The target is a cupin type-2 domain-containing protein from Paludibacter sp. Its binding site consists mostly of beta strands, with an exposed strand edge beside a face of aromatic and aliphatic side chains.

Target sequence: MEPFLIDIKPSDSSKLTASSHEGEEFLYVLKGSITVLYGLDEFVLNTGESIYYDSIVEHLVTSANDDPAQVLAVVYTPN

The starting design is a 94-residue minibinder: HHKHRRRKPYRANSFRKRLKKGDKTISVIAMPYKDEKGRKVLPVMVYDENENEVAEAKLFENPEDGINFLREKFAEYGEDREELVEEVRKLLAQ

In silico complex, binder last:
């Protein structure tokens, strides 16, 4: 699987559609801070932090504050 | 068979080092983890900070190949290579 570079705007949470797909996902915060909504849980990550999760659970990524954020996303598929 | 709810997300261990040589600036990111088969693997990314893009992304199924890649990248940028490599080895040992 290839990495993706994703820019996250602070007021664009309504434009980030919740995702669900097979595989596992790794996010690394390049700039700013993000909030990951994962099922009923919420996680805040700052620059340099990373999170790993099962992508089949519905998830949504947004900026944690009024500043933009940027993340690297890597999706691993079991096949 | 929807009993496979596994886990809440958790932080993954990661390594990042910003390297500069002349006008060129990159970040090398290494994210050791264990796949579902229990194998240790080493994803490595090189982020070009000047062009704001991922320059390289590699998945090393043999972590020693990833360590050698990192060592060569650090040497290219004149950094203290063995100390940095040891940081990555510590993450792999976890």
């Amino acid at each position: 699987m290839e990495p993706f570079l994703i820019d996250i705007k602070p007021s664009d949470s309504s434009k980030l559609t919740a995702s669900s797909h097979e595989g596992e996902e790794f996010l690394y915060v390049l700039k700013g801070s993000i909030t990951v909504l994962y099922g009923l849980d919420e996680f805040v990550l700052n620059t340099g932090e990373s999170i790993y999760y099962d992508s089949i659970v519905e998830h949504l990524v947004t900026s944690a504050n009024d500043d933009p954020a940027q993340v690297l996303a890597v999706v691993y598929t079991p096949n | 068979h929807h009993k496979h709810r596994r886990r809440k997300p958790y932080r993954a261990n990661s390594f990042r080092k910003r390297l500069k040589k002349g006008d060129k600036t990159i970040s090398v990111i290494a994210m050791p983890y264990k796949d579902e088969k229990g194998r240790k693997v080493l994803p490595v990314m090189v982020y070009d900070e000047n062009e704001n893009e991922v320059a390289e992304a590699k998945l090393f199924e043999n972590p020693e190949d990833g360590i050698n890649f990192l060592r060569e990248k650090f040497a290219e940028y004149g950094e203290d290579r063995e100390e940095l490599v040891e940081e990555v080895r510590k993450l792999l040992a976890q």

All structures here are predicted, and every effect on binding is computed from them rather than measured.

At the start, the binder's first strand pairs with the target's edge, with backbone hydrogen bonds from Tyr10 to target Tyr52 and from Ala12 to target Ser50. Later binder strands cover the neighboring face. Each variant makes replacements in the best binder so far, called the working design.

## Variant 1

The replacements are arginine 11 to valine, proline 43 to leucine and glutamate 56 to proline. Arg11, on the first strand, forms a salt bridge with target Glu49. Pro43 on the fourth strand and Glu56 in a loop have no lasting contacts.

Adding these to the binder should make binding tighter, and this becomes the working design. Val11 rests against target Phe43, Leu45 and Ile51, Leu43 meets target Phe26, and Pro56 grazes the target's N-terminus. The added hydrophobic contact plausibly outweighs the lost salt bridge.

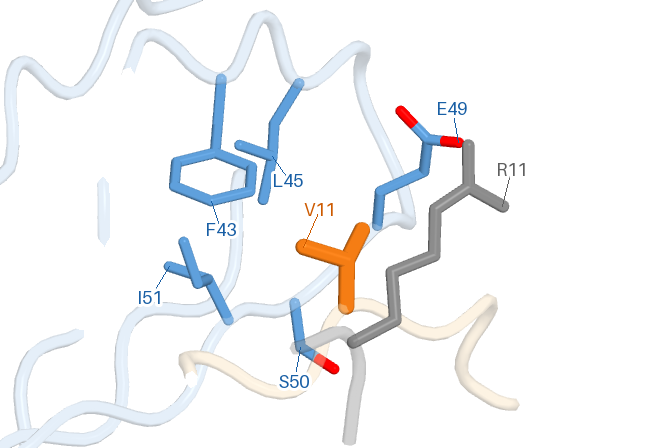
Arginine 11 to valine beside target Phe43, Leu45, Glu49 and Ile51, with the old side chain gray, the new one orange and target residues blue. Throughout, dashed lines are the polar contacts of just the one model drawn; the text goes by what most predictions agree on, which may be fewer bonds.

## Variant 2

Next come tyrosine 10 to tryptophan, valine 11 to methionine and arginine 16 to phenylalanine. Tyr10 lies against target Tyr52, Val11 occupies its hydrophobic patch, and second-strand Arg16 brushes target Tyr28 and Leu30.

This combination is predicted to worsen binding greatly. No reliable pose emerges, so contacts cannot explain why, though larger side chains may crowd the paired strand.

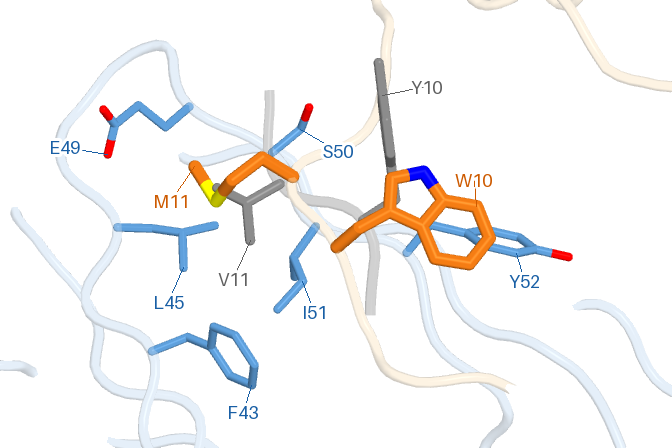
Valine 11 to methionine and tyrosine 10 to tryptophan, near target Phe43, Ile51 and Tyr52.

## Variant 3

One loop receives alanine 55 to glycine and proline 56 to alanine. Both old residues skim target Pro3, and Pro56 also skims target Met1 and Glu2.

Judged against the working design, the pair confers essentially no change in predicted binding and is not kept. Neither new residue holds a contact, and Ala57 loses its backbone bond to target Met1. Extra packing by the fourth strand may compensate.

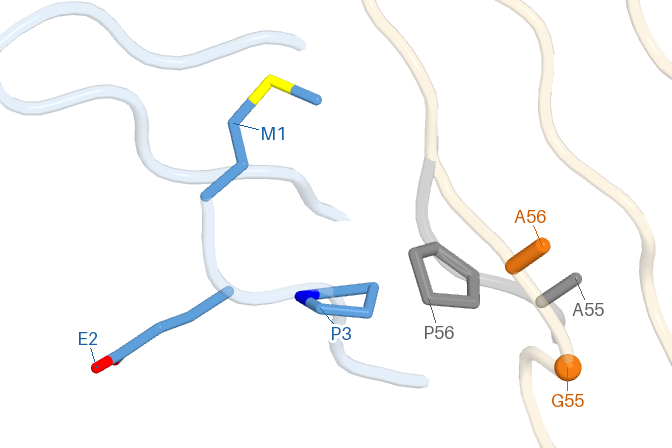
Proline 56 to alanine and alanine 55 to glycine, near target Met1, Glu2 and Pro3.

## Variant 4

This variant combines alanine 12 to isoleucine, arginine 16 to asparagine and methionine 31 to arginine. Ala12 pairs with target Ser50, Arg16 lightly touches target Tyr28 and Leu30, and third-strand Met31 sits against target Phe26, Tyr28 and Ser50.

Versus the working design, modelled binding is far weaker, with no dependable pose. Burying a charge at position 31 or crowding the strand at position 12 could each be responsible.

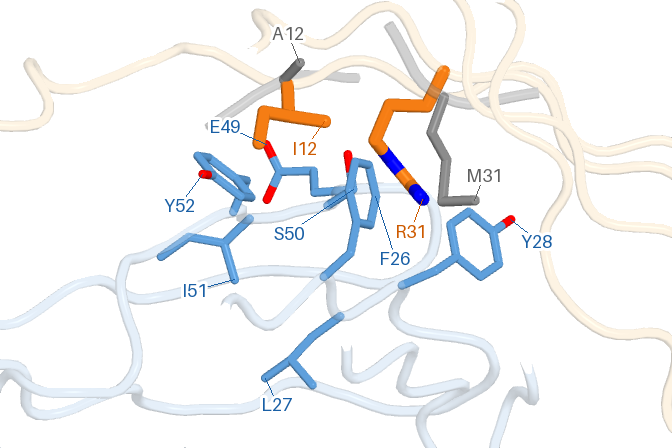
Methionine 31 to arginine and alanine 12 to isoleucine, overlaid on the earlier pose near target Phe26, Tyr28 and Ser50.

## Variant 5

Here the replacements are arginine 6 to methionine, isoleucine 29 to methionine and tyrosine 47 to tryptophan. Loop residue Arg6 makes a salt bridge with target Asp54, third-strand Ile29 contacts target Tyr28, and fourth-strand Tyr47 contacts target Leu30.

Together these should make binding weaker. Met29 additionally reaches target Leu72, and Trp47 target Leu5, while Met6 loses contact. The missing salt bridge or methionine's greater flexibility might matter, but the contacts give no clear answer.

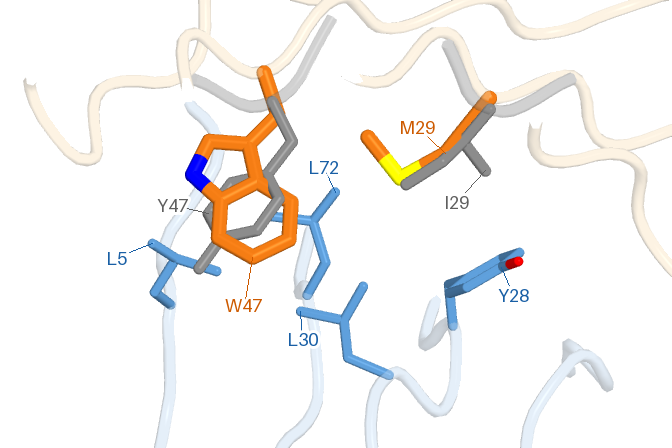
Isoleucine 29 to methionine and tyrosine 47 to tryptophan, with target Leu5, Tyr28, Leu30 and Leu72.

## Variant 6

Lysine 8 to asparagine joins tyrosine 10 to asparagine and valine 11 to isoleucine. Lys8 grazes target Tyr52 from a loop, Tyr10 pairs with that same residue, and Val11 contacts target Phe43, Leu45 and Ile51.

The set is expected to worsen binding sharply, and no convincing complex forms. Asparagine favors strands less than tyrosine does and lacks its ring, so it may undermine the pairing.

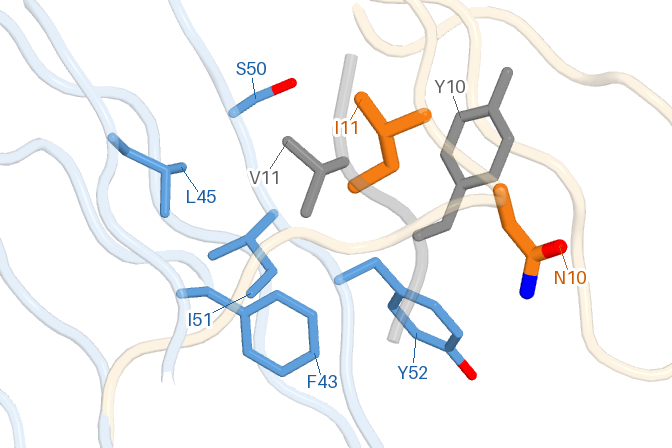
Valine 11 to isoleucine and tyrosine 10 to asparagine, overlaid on the earlier pose near target Phe43, Ile51 and Tyr52.

## Variant 7

Take serine 14 to isoleucine, methionine 31 to leucine and tyrosine 47 to methionine. Loop residue Ser14 hydrogen-bonds to target Gly48 and Ser50 and, like Met31, touches target Tyr28. Tyr47 rests on target Leu30.

Against the working design, these confer greatly diminished predicted binding. The binder's placement becomes uncertain. Branched side chains may fit poorly around target Tyr28, and isoleucine cannot supply serine's hydroxyl.

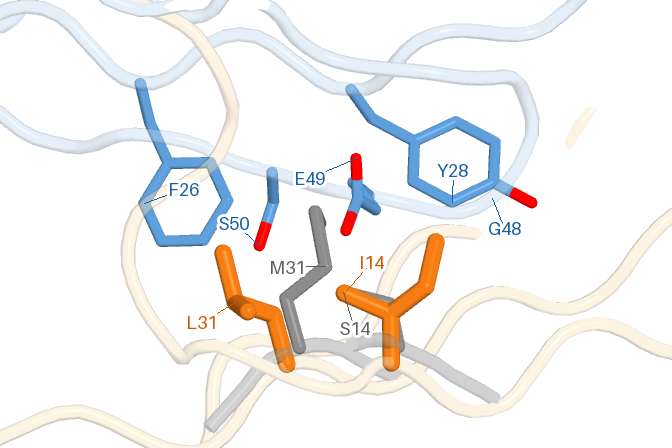
Serine 14 to isoleucine and methionine 31 to leucine, overlaid on the earlier pose near target Phe26, Tyr28, Gly48 and Ser50.

## Variant 8

Serine 14 to proline is paired with arginine 16 to glutamate. Ser14 bonds through its backbone to target Gly48, while Arg16 sits loosely by target Tyr28 and Leu30.

Compared with the working design, predicted binding is weaker. Pro14 touches target Tyr28 and Ser50 but loses serine's hydrogen bonds. Glu16 bonds to target Tyr28, which Met31 no longer contacts. Proline's lack of both an amide hydrogen and a hydroxyl probably contributes.

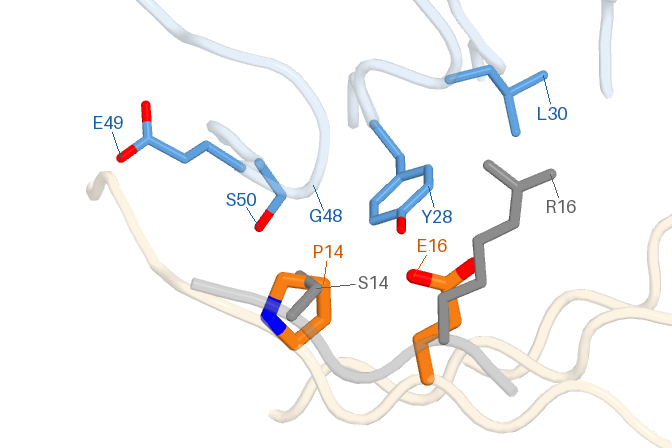
Serine 14 to proline and arginine 16 to glutamate, with target Tyr28, Leu30, Gly48 and Ser50.

## Variant 9

This set comprises arginine 6 to isoleucine, tyrosine 10 to arginine and arginine 16 to tyrosine. Arg6 pairs with the charge of target Asp54, Tyr10 holds target Tyr52, and Arg16 skims target Tyr28 and Leu30.

Adding these should weaken binding. Ile6 leans on target Asp54 and Tyr16 on target Tyr28, but Arg10 only grazes the edge strand, without the backbone bond. Loosened strand pairing is a likely cost.

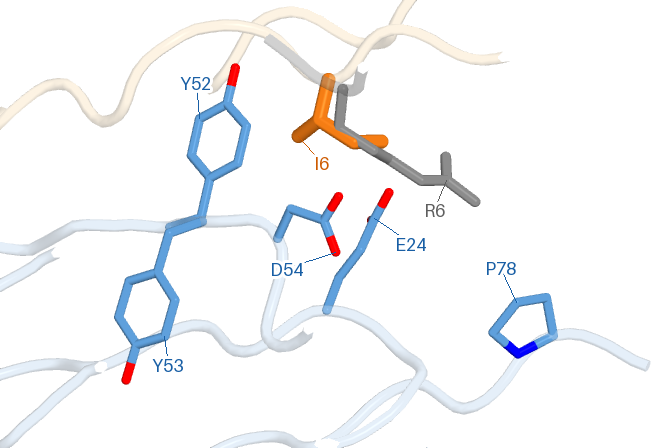
Arginine 6 to isoleucine, near target Glu24, Tyr52 and Asp54.

## Variant 10

Consider arginine 6 to phenylalanine, valine 11 to lysine and tyrosine 47 to tryptophan. On the target, the old residues contact Asp54, the Phe43 patch and Leu30, respectively.

The combination is predicted to leave binding about the same and is not kept. Phe6 finds target Ile56 and Val57, Lys11 touches target Leu45 and bonds to the backbone of target Val44, and Trp47 retains target Leu30. With a new salt bridge from Arg7 to target Glu24, gains seem to balance losses.

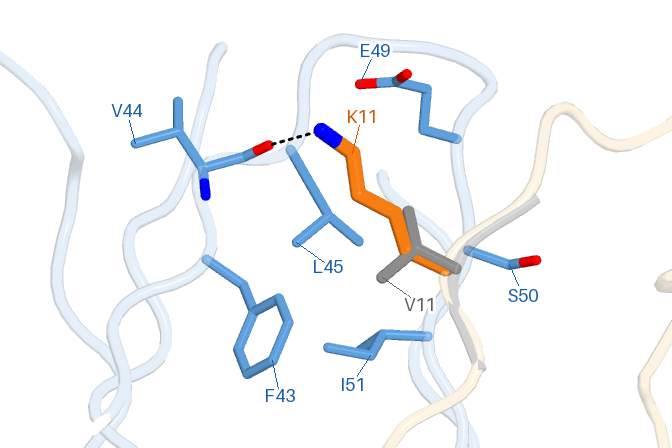
Valine 11 to lysine, beside target Phe43, Val44, Leu45 and Ile51.

## Variant 11

The replacements are isoleucine 29 to glutamine and leucine 59 to serine. Ile29 lies against target Tyr28, and sixth-strand Leu59 against target Met1.

Judged against the working design, they confer much poorer modelled binding, with no trustworthy pose. Both swap hydrophobic strand residues for polar ones, which could weaken the interface or the binder's own fold.

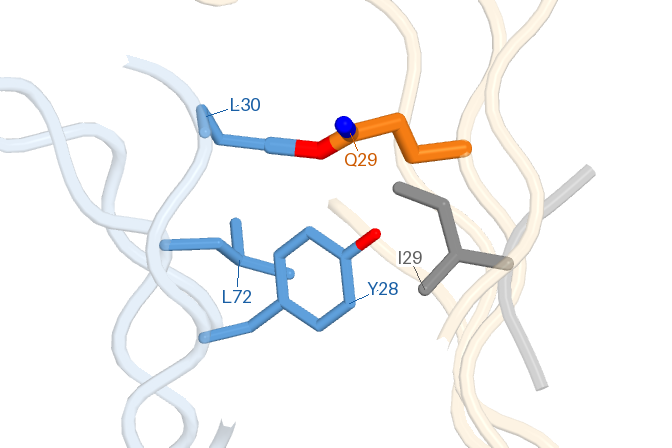
Isoleucine 29 to glutamine, near target Tyr28, Leu30 and Leu72.

## Variant 12

Asparagine 13 to lysine comes with alanine 57 to proline. Asn13 brushes target Gly48 and Glu49 from the first strand. Ala57, in a loop, makes a backbone bond to target Met1 and touches target Val74.

Versus the working design, predicted binding is far stronger, and both replacements carry forward. Lys13 remains peripheral, while Pro57 gives up the backbone bond and nestles against target Pro3 and Val74. Arg7 gains a salt bridge to target Glu24. Proline may stiffen the loop in a useful shape, and lysine may suit the acidic target Glu49, but their effects cannot be separated.

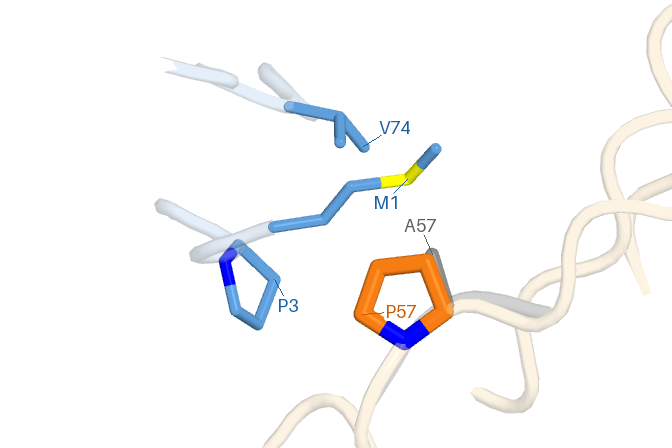
Alanine 57 to proline, with target Met1, Pro3 and Val74.

## Variant 13

Next are arginine 16 to isoleucine, leucine 43 to tryptophan and tyrosine 47 to valine. Arg16 now rests on target Tyr28 and Leu30, Leu43 on target Met1, Phe26 and Val74, and Tyr47 on target Leu5 and Leu30.

These should make binding much weaker. Ile16 retains target Tyr28, but Trp43 switches to target Tyr52 and Val47 to target Pro3. Tyr10 loses its packing and Ala12 a hydrogen bond, suggesting that the altered sizes disturb the strand pairing.

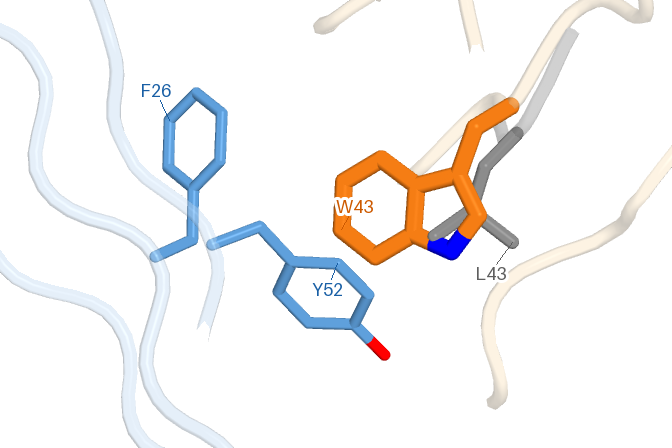
Leucine 43 to tryptophan near target Phe26 and Tyr52, with the old binder overlaid on the new pose.

## Variant 14

This variant makes lysine 40 to proline, leucine 59 to proline and glutamate 79 to leucine. Leu59 touches target Met1, while fourth-strand Lys40 and loop residue Glu79 have no stable target partner.

The trio is predicted to improve binding and joins the working design. Pro59 still touches target Met1 and the others stay out of contact, so the contacts do not explain the gain. An effect on the binder's shape or rigidity is possible.

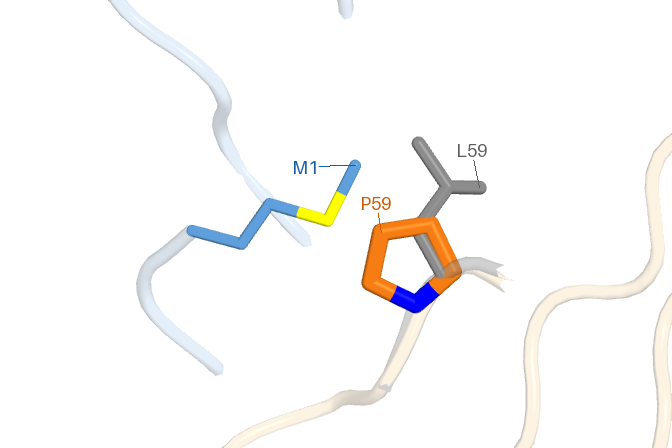
Leucine 59 to proline, beside target Met1.

## Variant 15

Serine 14 to alanine accompanies arginine 16 to leucine and lysine 20 to arginine. Ser14 bonds to target Gly48 and Ser50, Ser14 and Arg16 both touch target Tyr28, and second-strand Lys20 has no regular contact.

Relative to the working design, these confer diminished predicted binding. Ala14 and Leu16 keep those contacts except the bond to target Ser50, and Arg20 makes none. The pose shifts, taking Ile29 off target Tyr28. Serine's hydroxyl may help keep the binder aligned.

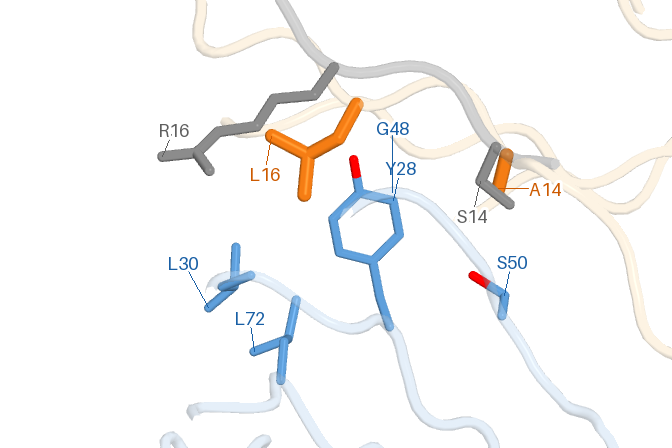
Serine 14 to alanine and arginine 16 to leucine, near target Tyr28, Gly48 and Ser50.

## Variant 16

The replacements are lysine 17 to histidine, leucine 43 to methionine and tyrosine 47 to arginine. Second-strand Lys17 has no lasting contact, Leu43 meets target Met1 and Phe26, and Tyr47 covers target Leu5 and Leu30.

Compared with the working design, computed binding is far weaker. His17 and Met43 hold no contacts, and Arg47 only skims target Leu30. Losing hydrophobic packing in two places probably hurts, and several polar contacts elsewhere also disappear.

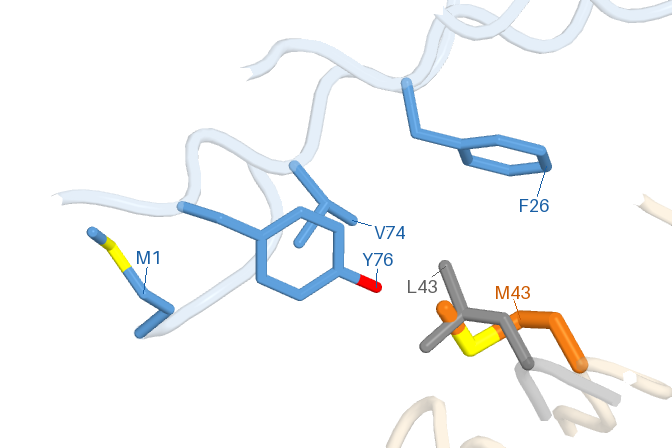
Leucine 43 to methionine, with target Met1, Phe26, Val74 and Tyr76.

## Variant 17

Arginine 6 to histidine joins tyrosine 10 to phenylalanine and asparagine 52 to tyrosine. Arg6 now only brushes target Asp54, Ile56 and Val57. Tyr10 pairs with target Tyr52, and fifth-strand Asn52 grazes target Leu5.

Adding these should leave binding about the same, so they are not kept. His6 loses contact, and the binder's new Tyr52 rests on target Leu5. Phe10 preserves both backbone bond and packing, suggesting that the hydroxyl there is dispensable.

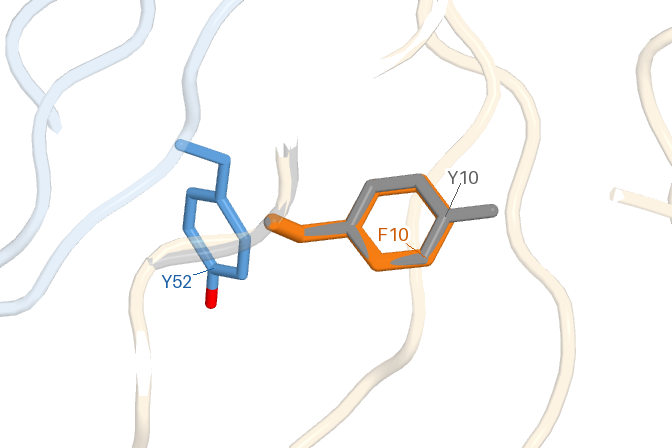
Tyrosine 10 to phenylalanine, beside target Tyr52.

## What this target wants

The best design is variant 14, which includes the replacements from variants 1 and 12 and is predicted to bind far better than the start.

Final sequence: HHKHRRRKPYVAKSFRKRLKKGDKTISVIAMPYKDEKGRPVLLVMVYDENENEVAPPKPFENPEDGINFLREKFAEYGLDREELVEEVRKLLAQ

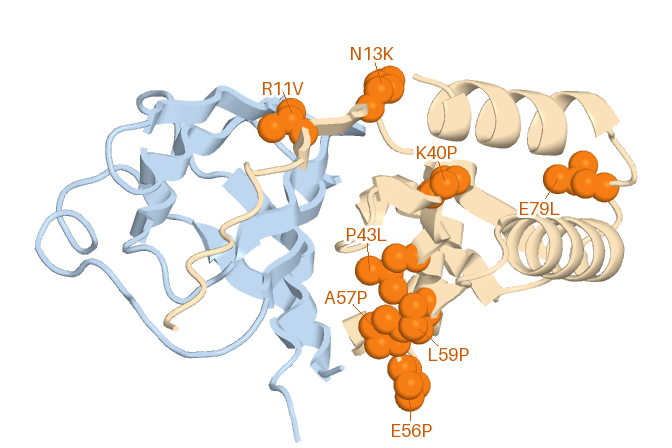
The final complex, with the target pale blue, the binder pale orange and side chains that differ from the start as orange spheres.

The predictions favor a binder that extends the target's sheet, with positions 10, 12 and 14 making backbone bonds to target Tyr52, Ser50 and Gly48. They favor an aromatic ring at 10, a small residue at 12 and serine at 14. Pro9 and Val11 cover target Phe43 and Ile51, although lysine at 11 is tolerated in one combination. Arg7 complements target Glu24 and Asp54.

Across the neighboring face, the preference is for well-fitted hydrophobic side chains: Ile29 and Met31 on target Tyr28, Tyr33 and Leu43 on target Phe26, and an aromatic residue at 47 over target Leu30. Prolines at 57 and 59, beside the target's N-terminus, both belong to sets with improved predicted binding.

Because replacements always come in groups, these preferences remain inferences. The predictions argue against disrupting the paired strand, removing the hydroxyl at 14, placing strongly polar or charged residues at 29, 31 or 47, and adding bulk at 43.